# Fitting a minibinder to a winged helix-turn-helix regulator

How can a small helical protein cover a greasy surface while satisfying the polar groups scattered through it? That is the problem posed by this site on a winged helix-turn-helix transcriptional regulator from Pseudoclavibacter, where leucines and alanines lie among serines and arginines.

Target sequence: MVVTPTPDFAWPGAASAAPLDAASANALAHGLQVLADPTRLRILSLVAANPDRPTTVTELVAALGCAQSTASHHLRVLVDGGYLSYERSGTWGLYRLEAPRLLETSASIRPR

Starting minibinder, 76 residues: DEEDEEIDEEIDEMADESLNSLPEDSEFARRLRRARASKRDDIETAATVLVEAVERGDVDVIRAALLEFLRGIRRS

Structure prediction before any mutation:
């Protein structure tokens, strides 16, 4: 049995007058899946707390209290999703917040 | 920095619009509004609501929680 609430649609004048095509729907769904994880959201907040300098894996491991392999996995997912940028400096991996990507994901969800 | 101020202004505007668009009796909306007023809980509450909203497929709450989360981390 399916209980179907009345769907809300983006209405006239919206930037997305055309329905999302399959590629756009897949990209949005993937971007949301990347964000829908408590550890990854916590990583984003930790990186954002130091806007003047990039954050290292070692700092994140210390703050999260998790194994380095766990932190590295989440960081890779965030970088692949575009929410963090990665730069290698010698033996260190440096991560920065990509706030414009977060804003883009938010804007992709059409308001009424 | 002018560019950062314009981005933060856009975030604030979109976050306010999205939060105000939620039903007044929405538990998610009340949680987000209360957290913003406290300042201490804003980021953590927005993150929790975001995860819950994605699980439920509630796109309006997803947008509001994401914008509130973004607003919170930019101000911290």
């Amino acid at each position: 049995m399916v209980v179907t609430p009345t769907p809300d649609f983006a209405w006239p004048g919206a930037a997305s007058a055309a329905p999302l095509d399959a590629a756009s729907a897949n990209a949005l769904a993937h971007g949301l899946q990347v964000l829908a994880d408590p550890t990854r959201l916590r990583i984003l907040s930790l990186v954002a707390a130091n806007p003047d300098r990039p954050t290292t894996v070692t700092e994140l491991v210390a703050a999260l209290g998790c194994a380095q392999s766990t932190a590295s996995h989440h960081l890779r997912v965030l970088v692949d999703g575009g929410y963090l940028s990665y730069e290698r400096s010698g033996t260190w991996g440096l991560y920065r917040l990509e706030a414009p990507r977060l804003l883009e994901t938010s804007a992709s969800i059409r308001p009424r | 920095d002018e560019e950062d101020e314009e981005i933060d202004e856009e975030i604030d505007e979109m976050a306010d619009e999205s939060l105000n668009s939620l039903p007044e009796d929405s538990e998610f909306a009340r949680r987000l509004r209360r957290a913003r007023a406290s300042k201490r809980d804003d980021i953590e509450t927005a993150a929790t609501v975001l995860v819950e909203a994605v699980e439920r497929g509630d796109v309006d709450v997803i947008r509001a929680a994401l914008l509130e989360f973004l607003r919170g981390i930019r101000r911290s």

Every structure and outcome here comes from computation, with nothing measured at the bench. Each round edits the parent, the best binder so far, and edits carry forward only when the variant replaces it.

## Helix 4 and neighboring helix 1

Round 1 combines I62L, L66T and I73W on binder helix 4. Ile62 touches target Leu32 and Ile109, Leu66 meets target Leu35, Thr105 and Ser106, and Ile73 rests on target Ser45, Ala48 and Leu97. Versus the parent, the variant is predicted to bind far worse. No reliable complex emerges. Lost nonpolar surface at 66 or crowding at 73 could be responsible.

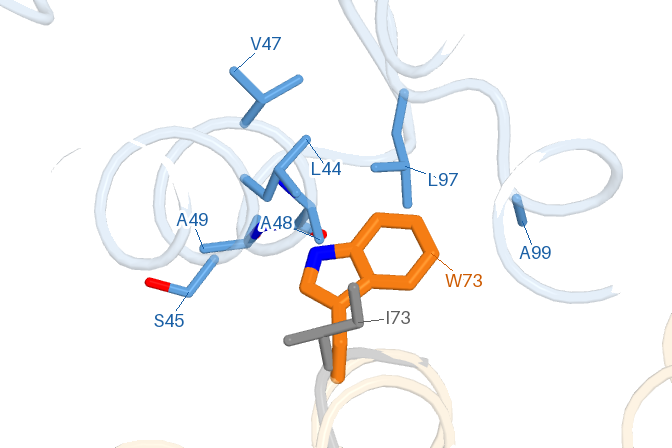
I73W overlaid on the parent's pose near target Ser45, Ala48 and Leu97, with the old side chain gray, the new one orange and target residues blue. Dashes in these pictures mark polar contacts in a single prediction; some don't hold up in repeat predictions, and the text doesn't count them.

Round 2 makes I11L and M14Y on helix 1, where Ile11 grazes target Leu103 and Met14 covers target Leu103 and Ala107. The computed effect is unfavorable for binding. The binder's placement becomes uncertain, perhaps because a rigid ring fits less easily than flexible methionine.

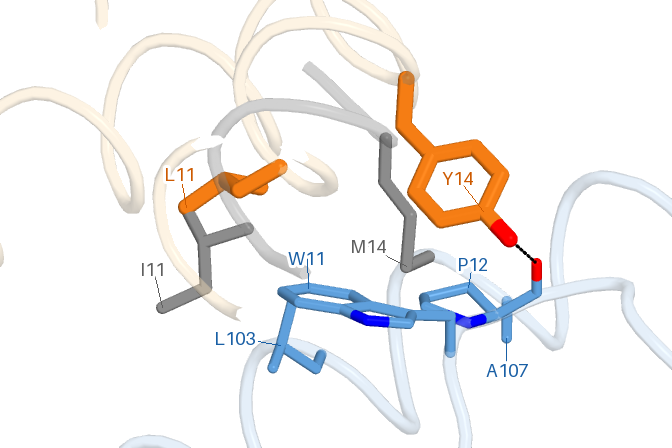
M14Y and I11L near target Trp11, Leu103 and Ala107.

Round 3 pairs L66M with L67Q. Both leucines touch target Ser106, and Leu66 also reaches target Leu35 and Thr105. Predicted binding strength is lower than the parent's. There is no dependable pose, though glutamine may make this face too polar.

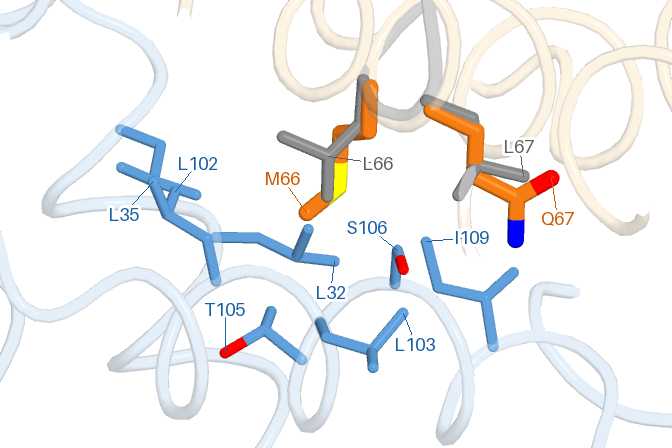
L66M and L67Q near target Leu35, Thr105 and Ser106.

Round 4 makes F69L alone, replacing a ring that lies against target Leu41 and Leu44. The variant is expected to bind much more weakly than the parent. It finds no convincing placement, suggesting that hydrophobicity is insufficient here without phenylalanine's reach and broad face.

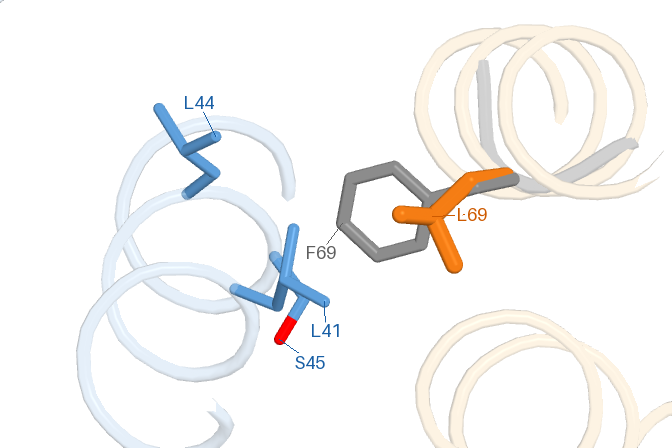
F69L overlaid on the parent's pose near target Leu41 and Leu44.

## Helix 3 and the start of helix 4

Round 5 makes A47S on helix 3, where alanine touches target Leu41. The modelled outcome for target engagement is an improvement, and Ser47 joins the parent. Serine keeps the same contact and shows no new hydrogen bond to the target, so the contacts leave the gain unexplained.

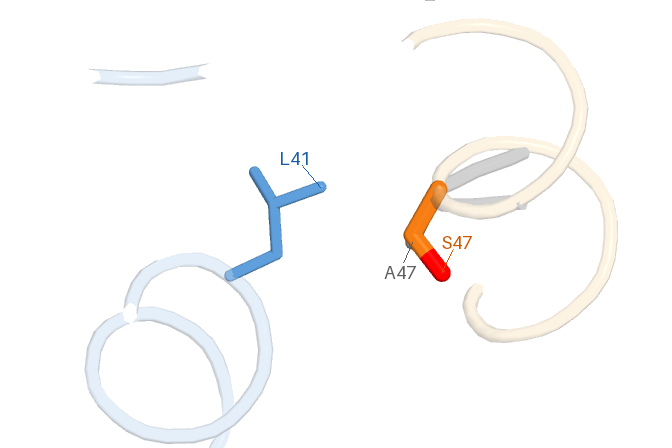
A47S beside target Leu41.

Round 6 combines D4Y, V54I and D60A. Val54 sits against target Ala36, while neither aspartate has a lasting target contact. Versus the parent, the variant is predicted to bind worse. Ile54 still meets target Ala36, Tyr4 skims target Pro100, and Ala60 stays clear. These contacts offer no evident cause.

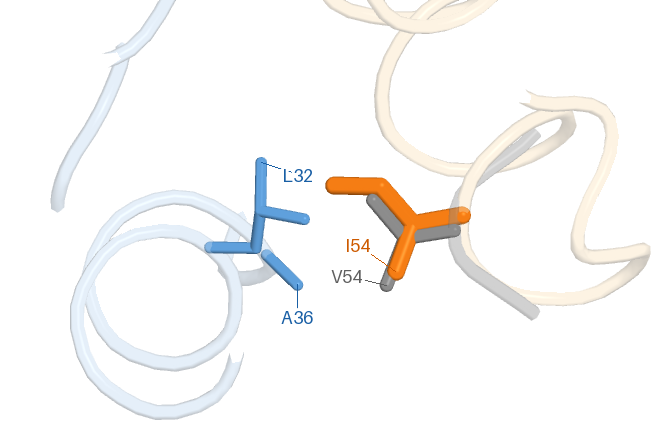
V54I near target Leu32 and Ala36.

Round 7 makes I62M, changing the side chain nestled against target Leu32 and Ile109. The computed effect on binding is strongly unfavorable. Methionine only brushes those residues, and a new salt bridge from binder Asp60 to target Arg110 does not compensate. Branched isoleucine probably fills this spot more snugly.

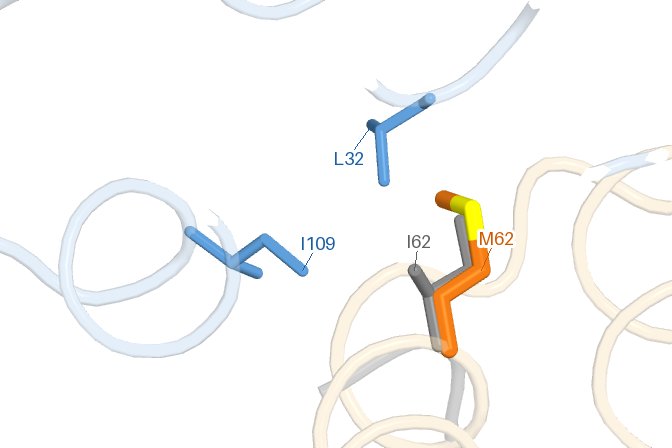
I62M near target Leu32 and Ile109.

Round 8 combines S21Y, L66S and L67Q. Ser21 on helix 1 grazes target Arg110, while the leucines together cover target Leu35, Thr105 and Ser106. Predicted binding strength falls far below the parent's. No credible pose remains, plausibly because two polar replacements strip helix 4 of surface that favors burial.

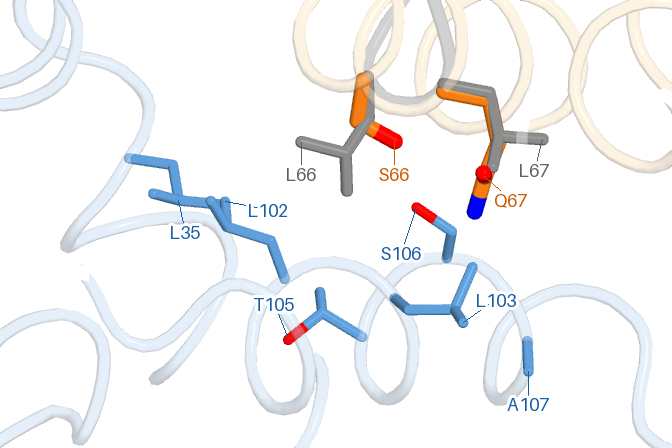
L66S and L67Q overlaid on the parent's pose near target Leu35, Thr105 and Ser106.

## The chain ends and adjoining helix 4

Round 9 makes D1S, D4Y and S76Q. Neither aspartate holds a target contact, and terminal Ser76 just reaches target Ala48 and Ala49. Modelled engagement improves, and all three edits carry forward. Gln76 hydrogen bonds to the backbone of target Ser45 and leans on target Ala49, while binder Asp60 gains a salt bridge with target Arg110. Ser1 and Tyr4 make no steady contact, so glutamine is the likeliest contributor, though it is not tested alone.

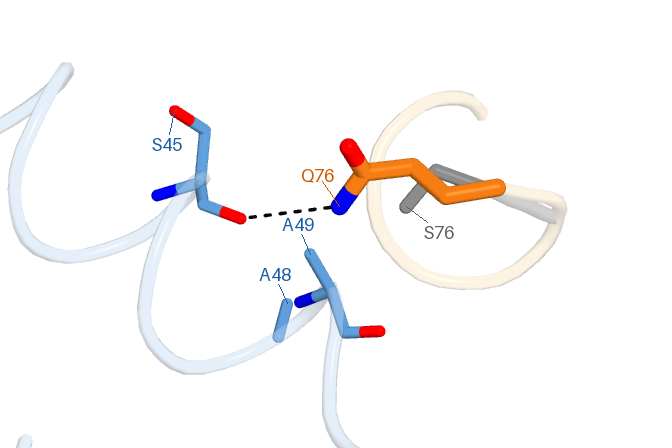
S76Q near target Ser45, Ala48 and Ala49.

Round 10 combines L66Y, F69H and I73L along the stripe that covers target Leu35, Leu41, Leu44 and Leu97. Versus the parent, predicted binding is far worse. The complex is too uncertain to interpret, but tyrosine and histidine may bring polar atoms among leucines that cannot hydrogen bond with them.

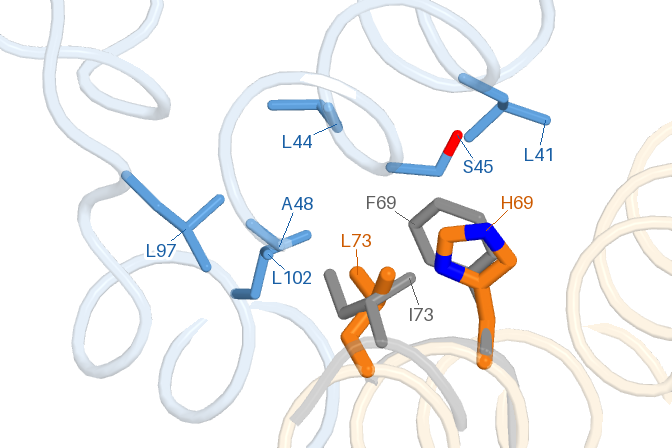
I73L and F69H overlaid on the parent's pose near target Leu41, Leu44 and Leu97.

Round 11 makes Q76N, shortening the residue that contacts target Ser45 and Ala49. Much weaker binding than the parent's is expected. Asparagine holds neither contact. It carries the same amide on a chain one carbon shorter, so reach appears to matter.

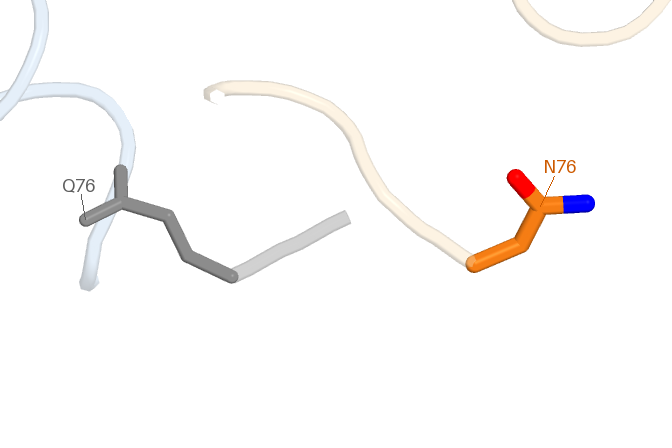
Q76N with the parent overlaid on the new pose and no target residue close enough to draw.

## Around the target's C-terminal segment and leucine patch

Round 12 pairs E17W with L70W. Glu17 on helix 1 brushes target Arg112, and Leu70 sits among target Ala99, Leu102 and Leu103. The computed effect is strongly unfavorable for binding. The binder shifts: Trp17 meets target Phe9, Trp11 and Pro111, and Trp70 meets target Leu97 and Leu102. Binder Asp60 loses its salt bridge and binder Arg63 its backbone hydrogen bond. The large rings seem to gain contacts at the expense of the original fit.

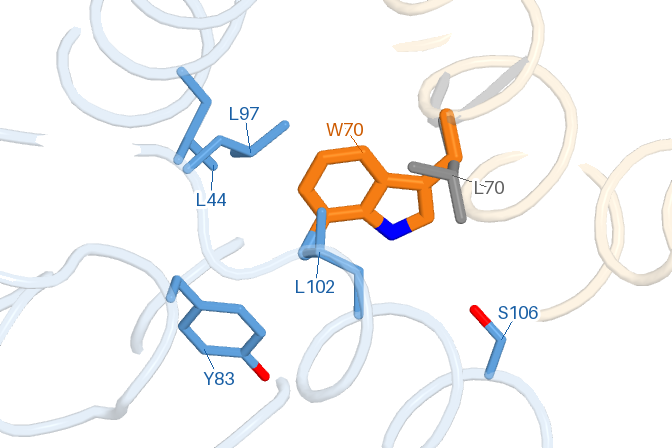
L70W near target Leu97 and Leu102, with the parent overlaid on the new pose.

Round 13 combines E17Y, S47I and R63L. Glu17 grazes target Arg112 and Ser47 touches target Leu41, while Arg63 hydrogen bonds to the backbone of target Ser106 and lies along target Ile109 and Arg110. Predicted binding strength is far lower than the parent's. Tyr17 finds no partner, and Leu63 packs but cannot supply the hydrogen bond. Ile47 adds target Pro38 and binder Glu44 pairs with target Arg42, yet helices 1 and 3 lose other contacts. Both the missing bond and bulk at 47 may contribute.

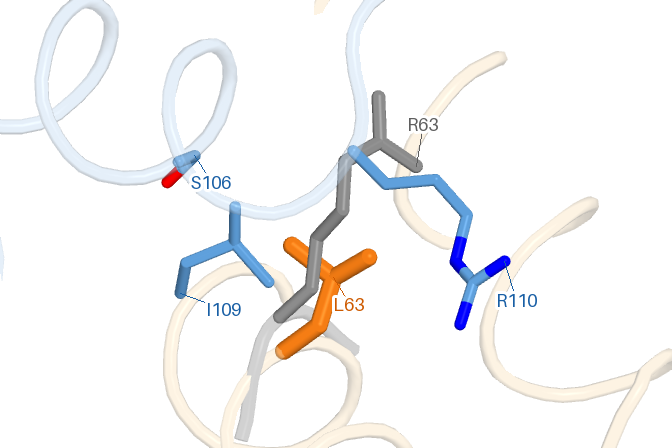
R63L near target Ser106, Ile109 and Arg110.

Round 14 makes D60Y, F69Q and Q76N. Asp60 pairs with target Arg110, Phe69 covers target Leu41 and Leu44, and Gln76 bonds to target Ser45. The variant is expected to bind much more weakly. Its placement is unresolved, consistent with giving up a charge, a ring and reach together.

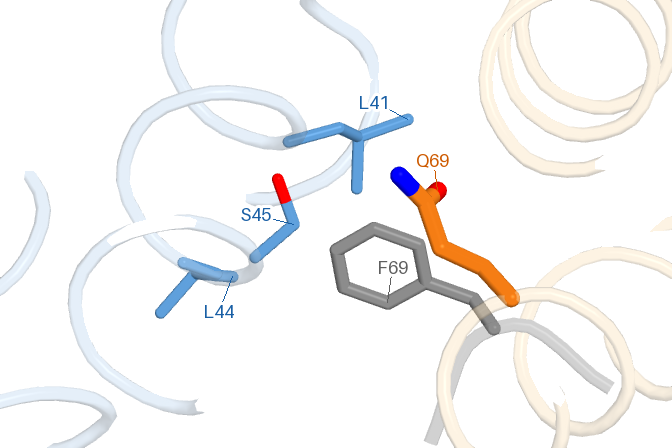
F69Q near target Leu41, Leu44 and Ser45.

Round 15 pairs I43A with R63A. Ile43 on helix 3 skims target Ser45, and Arg63 bonds to target Ser106. The modelled outcome for engagement is a large loss. Ala43 makes no steady contact, and binder Gln76 leaves target Ala49. Ala63 still touches target Ile109 and Arg110 but lacks the hydrogen bond, again a possible cause.

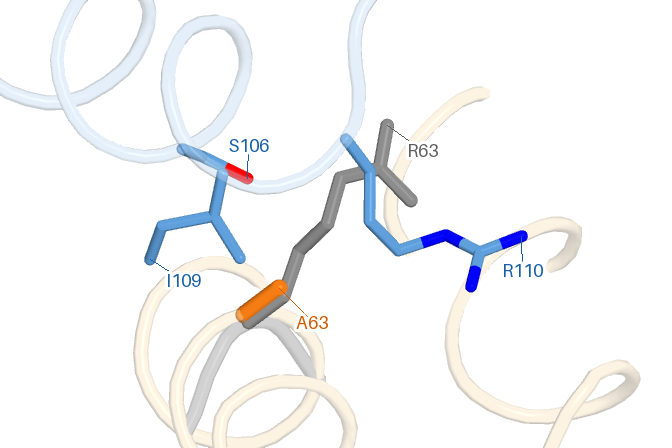
R63A near target Ser106, Ile109 and Arg110.

Round 16 combines E10D and L66P. Glu10 rests on target Leu103, and Leu66 on target Leu35, Thr105 and Ser106. Versus the parent, the variant is predicted to bind far worse. No trustworthy pose appears. Proline lacks a backbone amide hydrogen and probably distorts helix 4, besides removing leucine's packing.

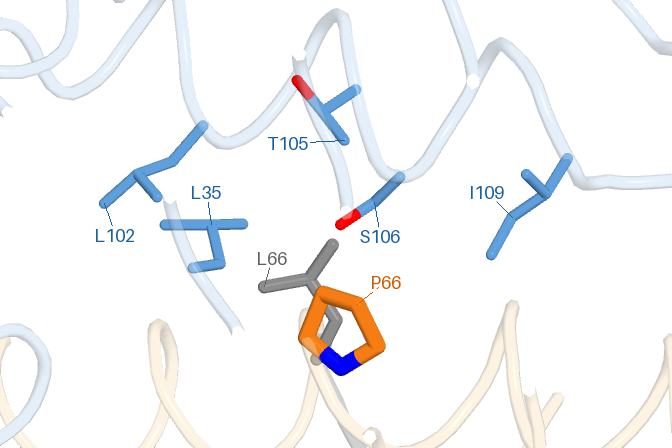
L66P near target Leu35, Thr105 and Ser106.

Round 17 makes R63Q and R74M. Arg63 contacts target Ser106, Ile109 and Arg110, while Arg74 lies against target Ala99. The computed effect is favorable for binding, and both edits enter the parent. Gln63 hydrogen bonds to the backbone of target Ser106 and Arg110, and Met74 keeps the contact with target Ala99. An amide suits exposed backbone and an uncharged chain suits alanine, so either edit could help.

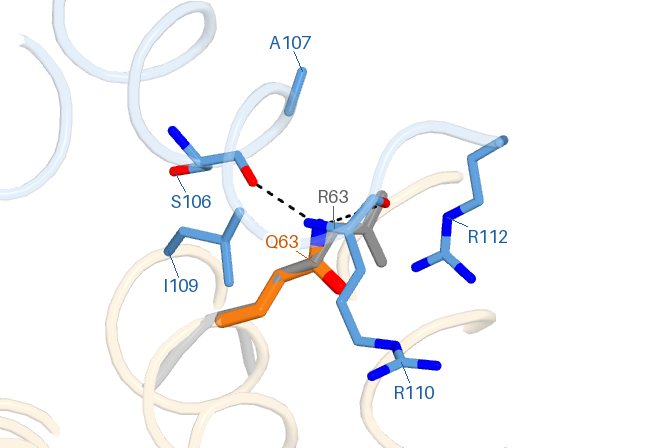
R63Q near target Ser106, Ile109 and Arg110.

Round 18 combines E10K, V59L and L67S. Glu10 touches target Leu103, Val59 on helix 4 grazes target Ile109 and Arg110, and Leu67 rests on target Ser106. Predicted binding strength is higher, making this variant the parent. Lys10 retains the old contact, Leu59 settles against target Ile109, and Ser67 hydrogen bonds to target Ser106. Binder Ser21 also gains a hydrogen bond to target Arg112. Longer reach at 59 and a polar match at 67 are plausible, inseparable explanations.

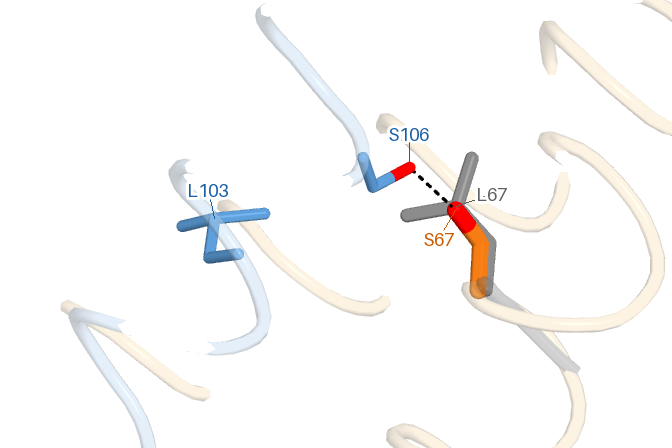
L67S near target Leu103 and Ser106.

Round 19 makes I7T, F69L and L70N. Ile7 on helix 1 touches target Ala99 and Pro100, Phe69 covers target Leu41 and Leu44, and Leu70 meets target Ala99, Leu102 and Leu103. Much weaker binding than the parent's is expected. The pose is unreliable, as with F69L alone, and the two polar replacements may compound the loss.

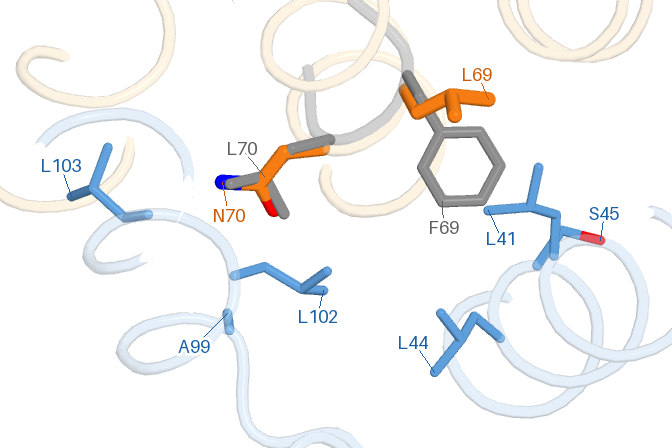
L70N and F69L overlaid on the parent's pose near target Leu41, Leu44, Leu102 and Leu103.

## The whole interface

The best design comes from round 18 and carries D1S, D4Y, E10K, A47S, V59L, R63Q, L67S, R74M and S76Q. Its interface is modelled with confidence, and it is predicted to bind far better than the starting design.

Final sequence: SEEYEEIDEKIDEMADESLNSLPEDSEFARRLRRARASKRDDIETASTVLVEAVERGDLDVIQAALSEFLRGIMRQ

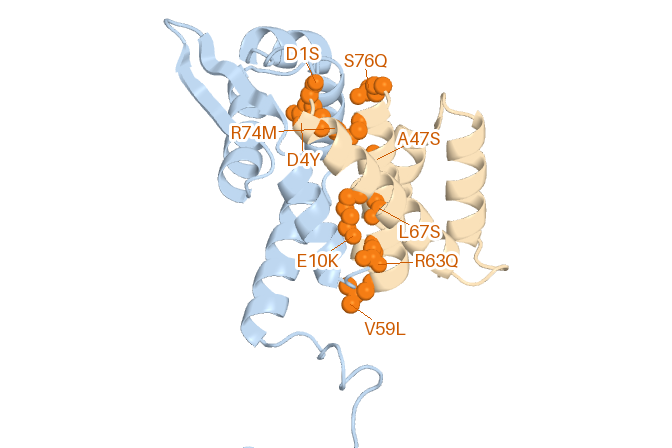
The final complex, with the target pale blue, the binder pale orange and side chains that differ from the start as orange spheres.

The predictions favor a nonpolar stripe on binder helix 4, formed by Ile62, Leu66, Phe69, Leu70 and Ile73, laid across the target's leucines. Single edits support branched isoleucine at 62 and the aromatic ring at 69. Evidence for the other three comes from combined edits. Helices 1 and 3 add flanking contacts, including Met14 and a small serine at 47.

Around that stripe, the predictions favor polar side chains of the right length: glutamines at 63 and 76 to reach target backbone, serine at 67 facing target Ser106, and aspartate at 60 opposite target Arg110. Nonpolar Leu59 and Met74 also belong to improved variants. The predictions disfavor shortening Gln76 and, less cleanly, removing hydrogen bonding at 63 or putting polar residues, proline or oversized rings into the stripe.